Designing a minibinder for a plant O-methyltransferase dimerisation domain

A tryptophan, the only one in the target sequence, sits on a helix among isoleucines and phenylalanines, in a site that also offers lysines and arginines. The target is a plant O-methyltransferase dimerisation domain-containing protein from Pentapetalae, possibly just one domain of it. All structures and binding changes here are computer predictions, not observations.

Target sequence: MELINEESASELLQAQTHVWNHIFNFINSMTLKCAVQLGIPDVIHKHGKPMTLSELVSSLPIHPSKTQYVHRLMRVLVHSGFFSQQNLDGVHSQDQAYFLTPIHSSPSQG

Starting binder, 72 residues: DDKLQKLIDEAIEILEEQGGDGDWDREAIRVLKEMKRQEPGPLSSEQKRAISDLIALVFIINDIEDERDDDQ

This is the structural model for those sequences.
Amino acid sequence: MELINEESASELLQAQTHVWNHIFNFINSMTLKCAVQLGIPDVIHKHGKPMTLSELVSSLPIHPSKTQYVHRLMRVLVHSGFFSQQNLDGVHSQDQAYFLTPIHSSPSQG
Amino acid sequence: DDKLQKLIDEAIEILEEQGGDGDWDREAIRVLKEMKRQEPGPLSSEQKRAISDLIALVFIINDIEDERDDDQ
């Protein structure tokens, strides 16, 4: 039986939360670094319209078998707000297209 | 999850083989090792997704490094 009072349990939960917050922040930063190294912002910008995952992977210097990893990378970037995604088919969310989030179009500055 | 733990181990090995001396590589190794230590029990869905995302990043970076070696 653990002799942990409510205050100690709260402190342990807060410590776990701080560790995972650091992990999430690191993943966001690492993902952006990776995207820049792959040229993803430049590729999407030059495409001129929302770009599908297949189109994006075909334009990157990676082996096509790594498409799942690119998908996960784009999911992180969309979640963190660097890119936005648009469903090309309103019936299925499987046809996703990415575009750069328009930051300077917004009146608010983050 | 045994699959996730094995993928974490593979990602750590990749980063260590690539020199692991860069600030980002060293921090990624530290984060991956910390993920293995934090919860011996079941991980939440969000935690599993974070691990999968970091592993994907490591494999993508490894592909970039492999291509650079070919430019010699």

The starting binder cannot be placed on the target with confidence. Each mutant is built on the running best and compared with it, and mutations always refer to the binder.

1. W24Y/A56R raises a flag for a possible affinity loss in the prediction. It puts a smaller, more polar ring on helix 2 and a long, positive side chain on helix 3. Neither this mutant nor its parent has a reliable pose, so contacts cannot explain the result. We keep the starting design.

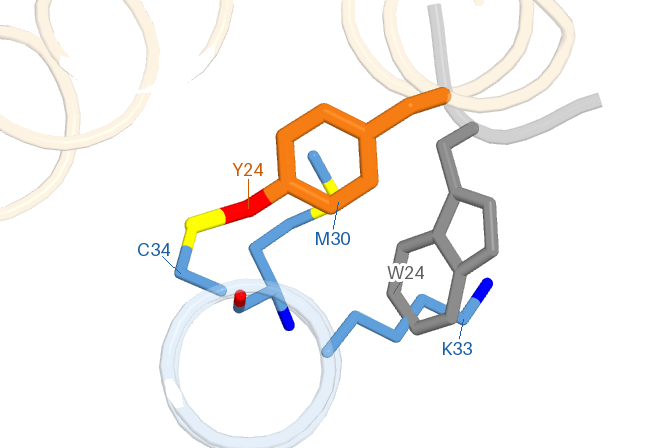
W24Y near target M30, K33 and C34, with the old binder laid onto the new pose; in close-ups the old side chain is gray, the new one orange and target residues blue. The close-ups each come from a single predicted structure, whose polar contacts are dashed; the text counts only contacts that most of the models share.

2. Our model suggests that F59H enhances recognition of the target. Where there was no dependable pose, H59 on helix 3 now rests against target Y69. Histidine offers a flat ring with polar nitrogens, a reasonable partner for tyrosine, though we have no earlier contacts to compare. This becomes the running best.

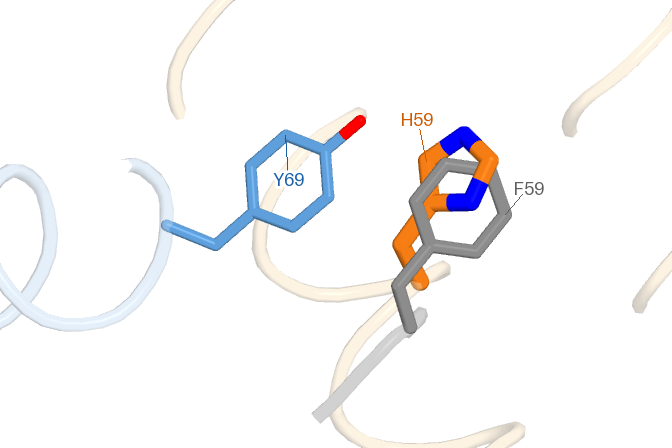
F59H beside target Y69.

3. We evaluate M35I/R49D/D63E, which is predicted to help binding. On helix 2, I35 covers target W20 and I23 as methionine did. On helix 3, R49 had no stable partner, whereas D49 forms a salt bridge with target R72, plausibly replacing repulsion with attraction. E63 trades the aspartate's salt bridge to target K66 for packing on I62 and K66 and a hydrogen bond to the H63 backbone. All three mutations carry forward, with the credit undivided.

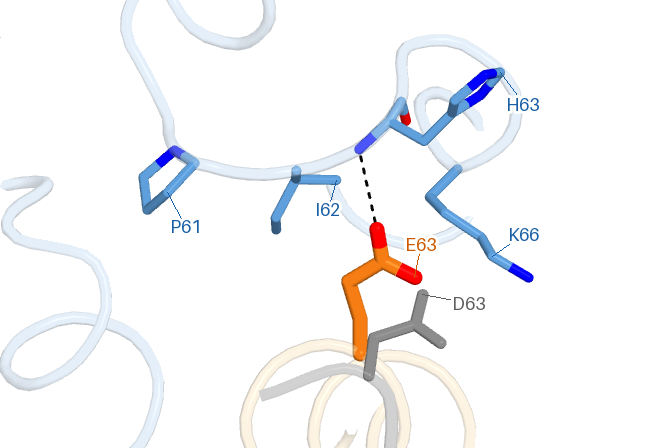
D63E with target P61, I62, H63 and K66.

4. If we introduce I61M, we expect steady binding. Either side chain lies against target M30 and C34, so this helix 3 position seems to accept branched and flexible hydrophobic residues alike. Binder D49 adds a salt bridge to target R75, and binder L57 reaches L73, without evident benefit. We retain I61.

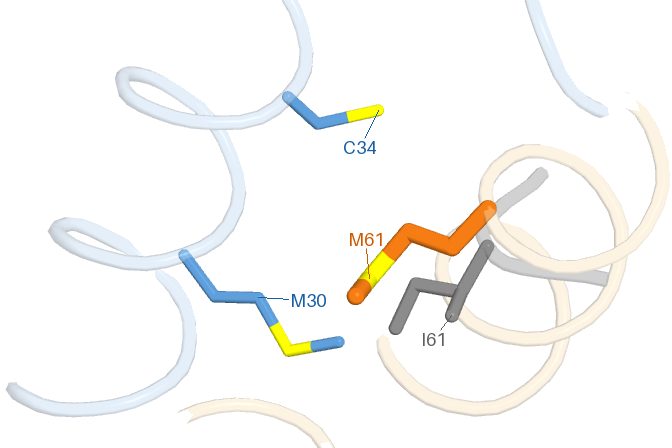
I61M against target M30 and C34.

5. When V31W/Q47W is introduced into the running best, predicted binding weakens. V31 on helix 2 sat against target I23 and F26, but W31 meets V19 instead. W47 on helix 3 extends the glutamine's contact with target W20 to Q16 and V19. Meanwhile, binder W24 leaves target S29 and K33, and binder E27 leaves F26. The bulky rings may be displacing helix 2, and we keep neither.

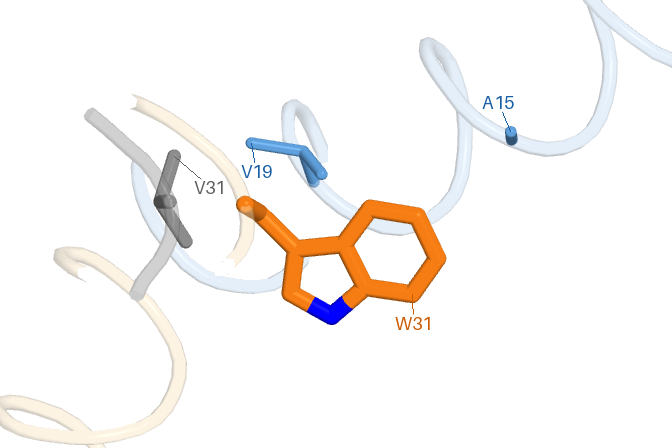
V31W with target A15 and V19, the old binder laid onto the new pose.

6. For D53L/L54I/A56I, all on helix 3, the model flags a possible drop in affinity. L53 stays against target R72 and V76 and adds I27, but cannot make the aspartate's salt bridge to R72. I54 keeps target I27 and loses F26, while I56 touches Y69 and R72 as alanine did. The lost charge pair and ring contact are both plausible causes. The running best stands.

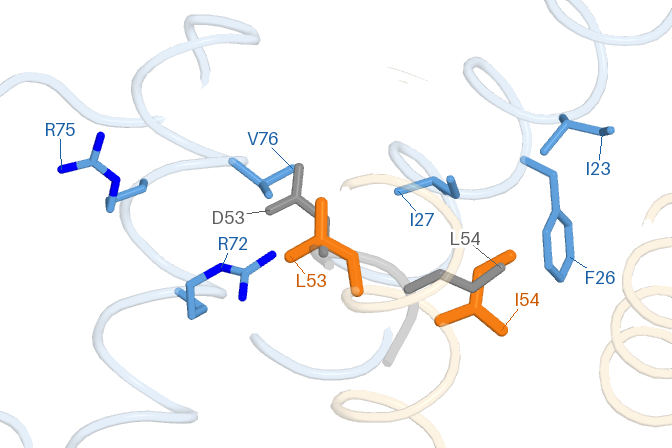
D53L and L54I among target I23, F26, I27, R72, R75 and V76.

7. The model suggests that I12M/W24D/H59F does not affect recognition of the target. Position 12, on helix 1, stays off the interface. W24 spread across target F26, S29, M30 and K33, whereas D24 touches only K33, with a salt bridge. F59 still lies against target Y69, so that contact does not require histidine. The mutations may be individually neutral or may cancel, and none is adopted from this mutant.

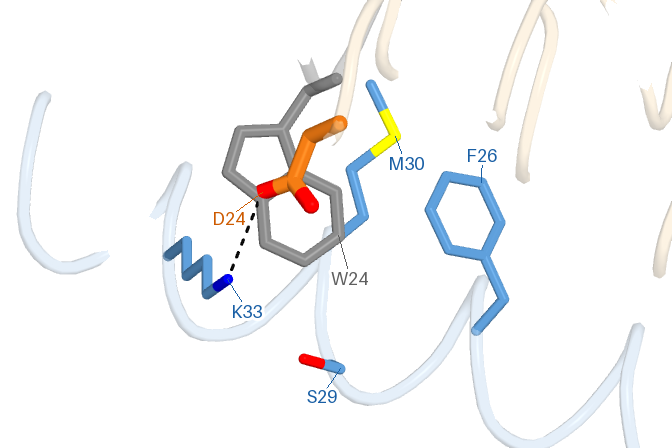
W24D with target F26, S29, M30 and K33.

8. Evaluating W24D/N62E, we find that it helps computed binding. D24 again exchanges broad aromatic packing for a salt bridge to target K33, this time keeping M30. On helix 3, the previously unengaged position 62 pairs with target K66. Matching acids to these lysines is a likely explanation, but mutant 7 cautions against crediting W24D alone. Both mutations join the running best.

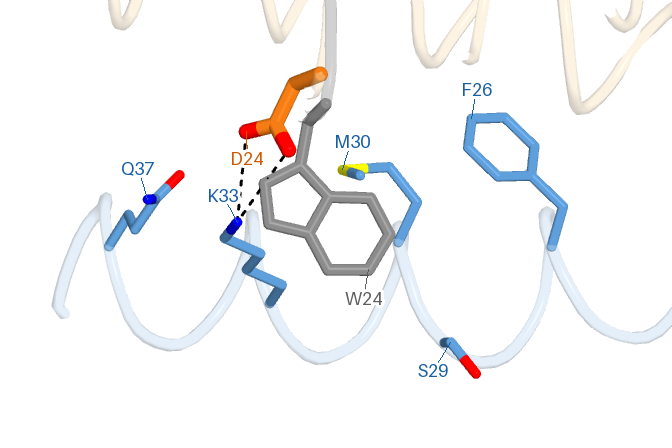
W24D with target F26, S29, M30, K33 and Q37.

9. With A28L/L57W, we should expect much looser binding. Position 28 on helix 2 touches target F26 before and after. On helix 3, L57 sat among target I27, M30, T31 and C34. W57 loses I27, reaches L73 and hydrogen-bonds to T31, while binder I61 loses target M30. We infer that tryptophan may crowd this patch despite its new hydrogen bond. The pair is dropped.

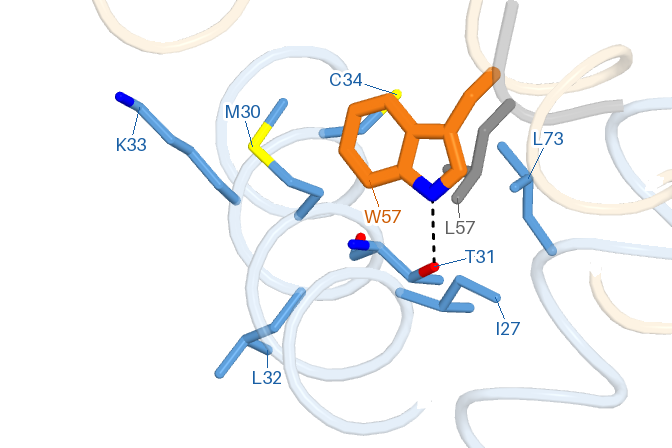
L57W among target I27, M30, T31, L32, K33, C34 and L73.

10. When L54F/H59M/I60L enters helix 3 of the running best, modelled binding is greatly weakened. F54 keeps target F26 and I27, and L60 keeps C34, Y69, V70 and L73. M59 still touches target Y69 but lacks the hydrogen bond that histidine makes in the running best. Such modest contact changes hardly explain so large a loss, so side-chain shape may matter. Nothing carries forward.

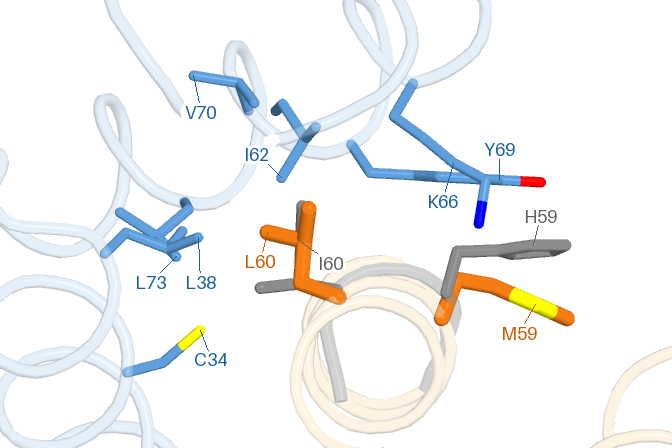
I60L and H59M with target C34, L38, I62, K66, Y69, V70 and L73.

11. A28L/E46R/D71A earns a flag for a possible gain in predicted affinity. L28 offers target F26 more hydrophobic surface than alanine did. On helix 3, R46 lies against target F24 as glutamate did, and position 71 remains out of contact. Binder D49 and D53 also engage target R72 more fully. We adopt all three mutations without singling one out. Since L28 is tolerated here, L57W becomes the likelier culprit in mutant 9.

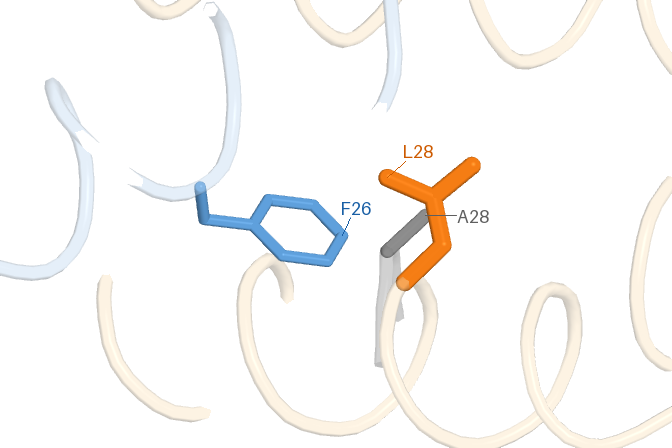
A28L against target F26.

12. According to our model, K3E/Q18M leaves recognition of the target about the same. Both positions are on helix 1 and have no lasting target contact before or after, which probably explains why even a charge reversal goes unnoticed. The running best is unchanged.

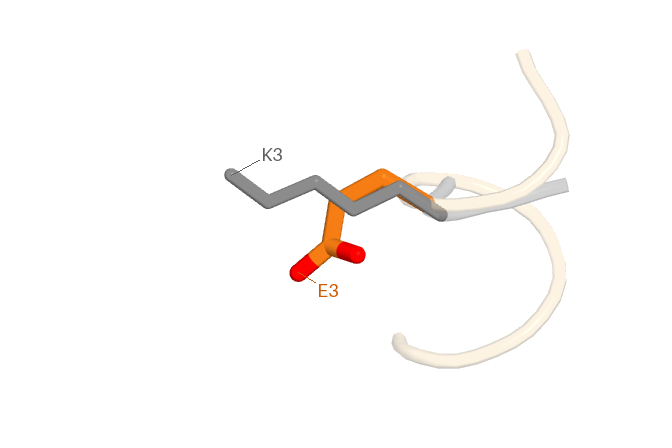
K3E, with no target residue close enough to draw.

13. We evaluate R46V, which in the calculation neither helps nor hurts binding. Valine meets target F24 just as arginine does. Glutamate also made this contact, suggesting that it depends on side-chain carbon more than on charge. We stay with R46.

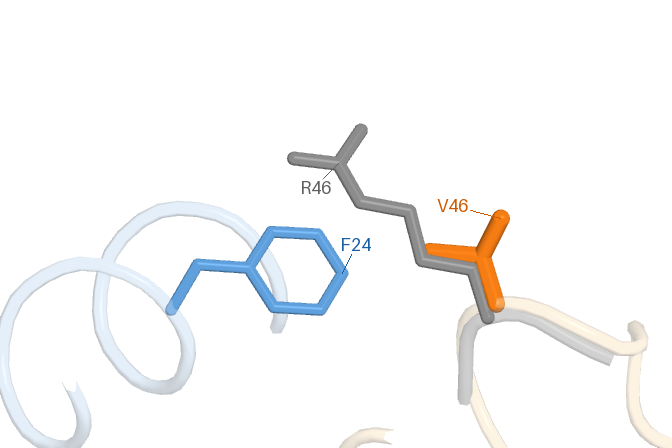
R46V beside target F24.

14. If we make S52A/I55V on helix 3, the forecast is steady binding. A52 preserves the serine's contact with target R72, so the hydroxyl appears dispensable. Position 55 has no settled target partner with either residue. Neither mutation is kept.

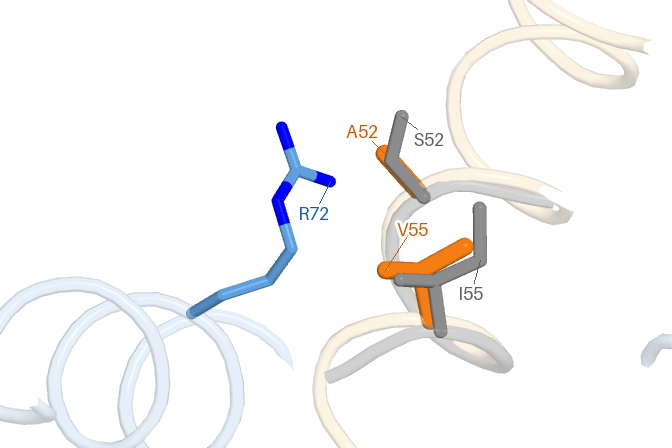
S52A and I55V with target R72.

15. When V31L/D70A is introduced, predicted binding improves. L31 keeps the valine's contacts with target I23 and F26 and extends to H22. Binder E27 gains a hydrogen bond to H22, and binder L54 reaches I23. Position 70, on helix 3, stays off the target. Leucine may fill a space that the tryptophan of mutant 5 overfills, though removing the acid could also contribute. This is the new running best.

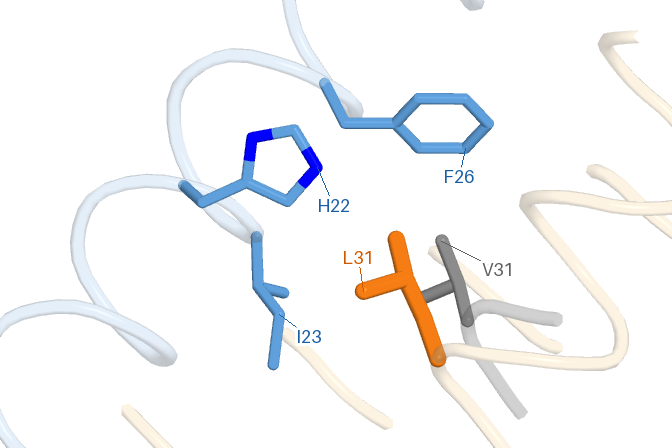
V31L against target H22, I23 and F26.

16. On L28Y/R30W/E67D, the prediction flags a possible large loss of affinity. Y28 keeps target F26 and adds M30. Position 30, also on helix 2, goes from grazing target H22 to grazing V19. On helix 3, the shorter D67 only brushes target P61, where glutamate packed. Binder D24, L31 and I61 lose packing on target K33, H22 and M30, respectively, perhaps because the added rings unsettle neighboring side chains. We discard these mutations.

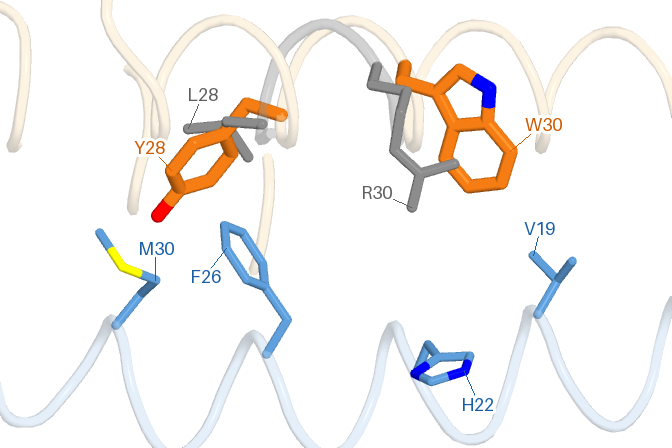
L28Y and R30W with target V19, H22, F26 and M30.

The overall best is mutant 15, which is predicted to bind far better than the start and has a confidently modelled interface. It carries W24D/A28L/V31L/M35I/E46R/R49D/F59H/N62E/D63E/D70A/D71A.

Final binder: DDKLQKLIDEAIEILEEQGGDGDDDRELIRLLKEIKRQEPGPLSSRQKDAISDLIALVHIIEEIEDERDAAQ

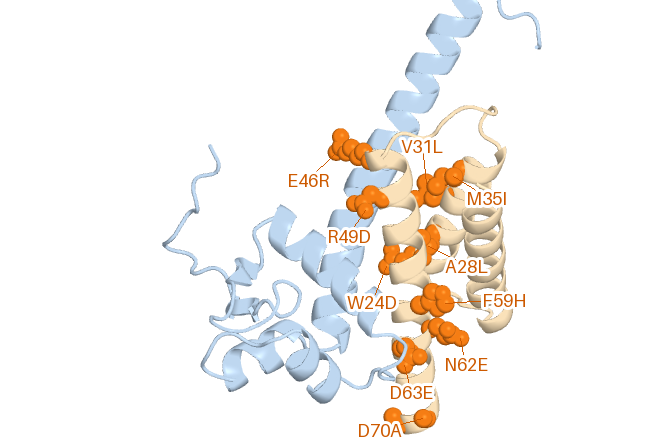
The whole final complex, with the target pale blue, the binder pale orange and side chains that differ from the start as orange spheres.

For this target, the predictions favor medium-sized aliphatic side chains at the heart of helices 2 and 3. Binder L28, L31, I35, I51 and L54 together cover target W20, I23, F26 and I27. Binder L57, I60, I61 and I64 continue that surface over target M30, T31, C34, L38 and V70.

Around this core, they favor acids facing the target's positive charges: binder D24 with K33, D49 with R72 and R75, D53 with R72, and E62 and E63 beside K66. Binder H59 supplies a polar ring that hydrogen-bonds to target Y69 and K66. There appears to be latitude at binder positions 46, 52 and 55, at the tested helix 1 positions, and for methionine at 61.

The predictions argue against large aromatics at binder positions 28, 31, 54 and 57, and against giving up the acid at 53. Each of these warnings comes from a mutant with several mutations, so it is an inference about the individual position.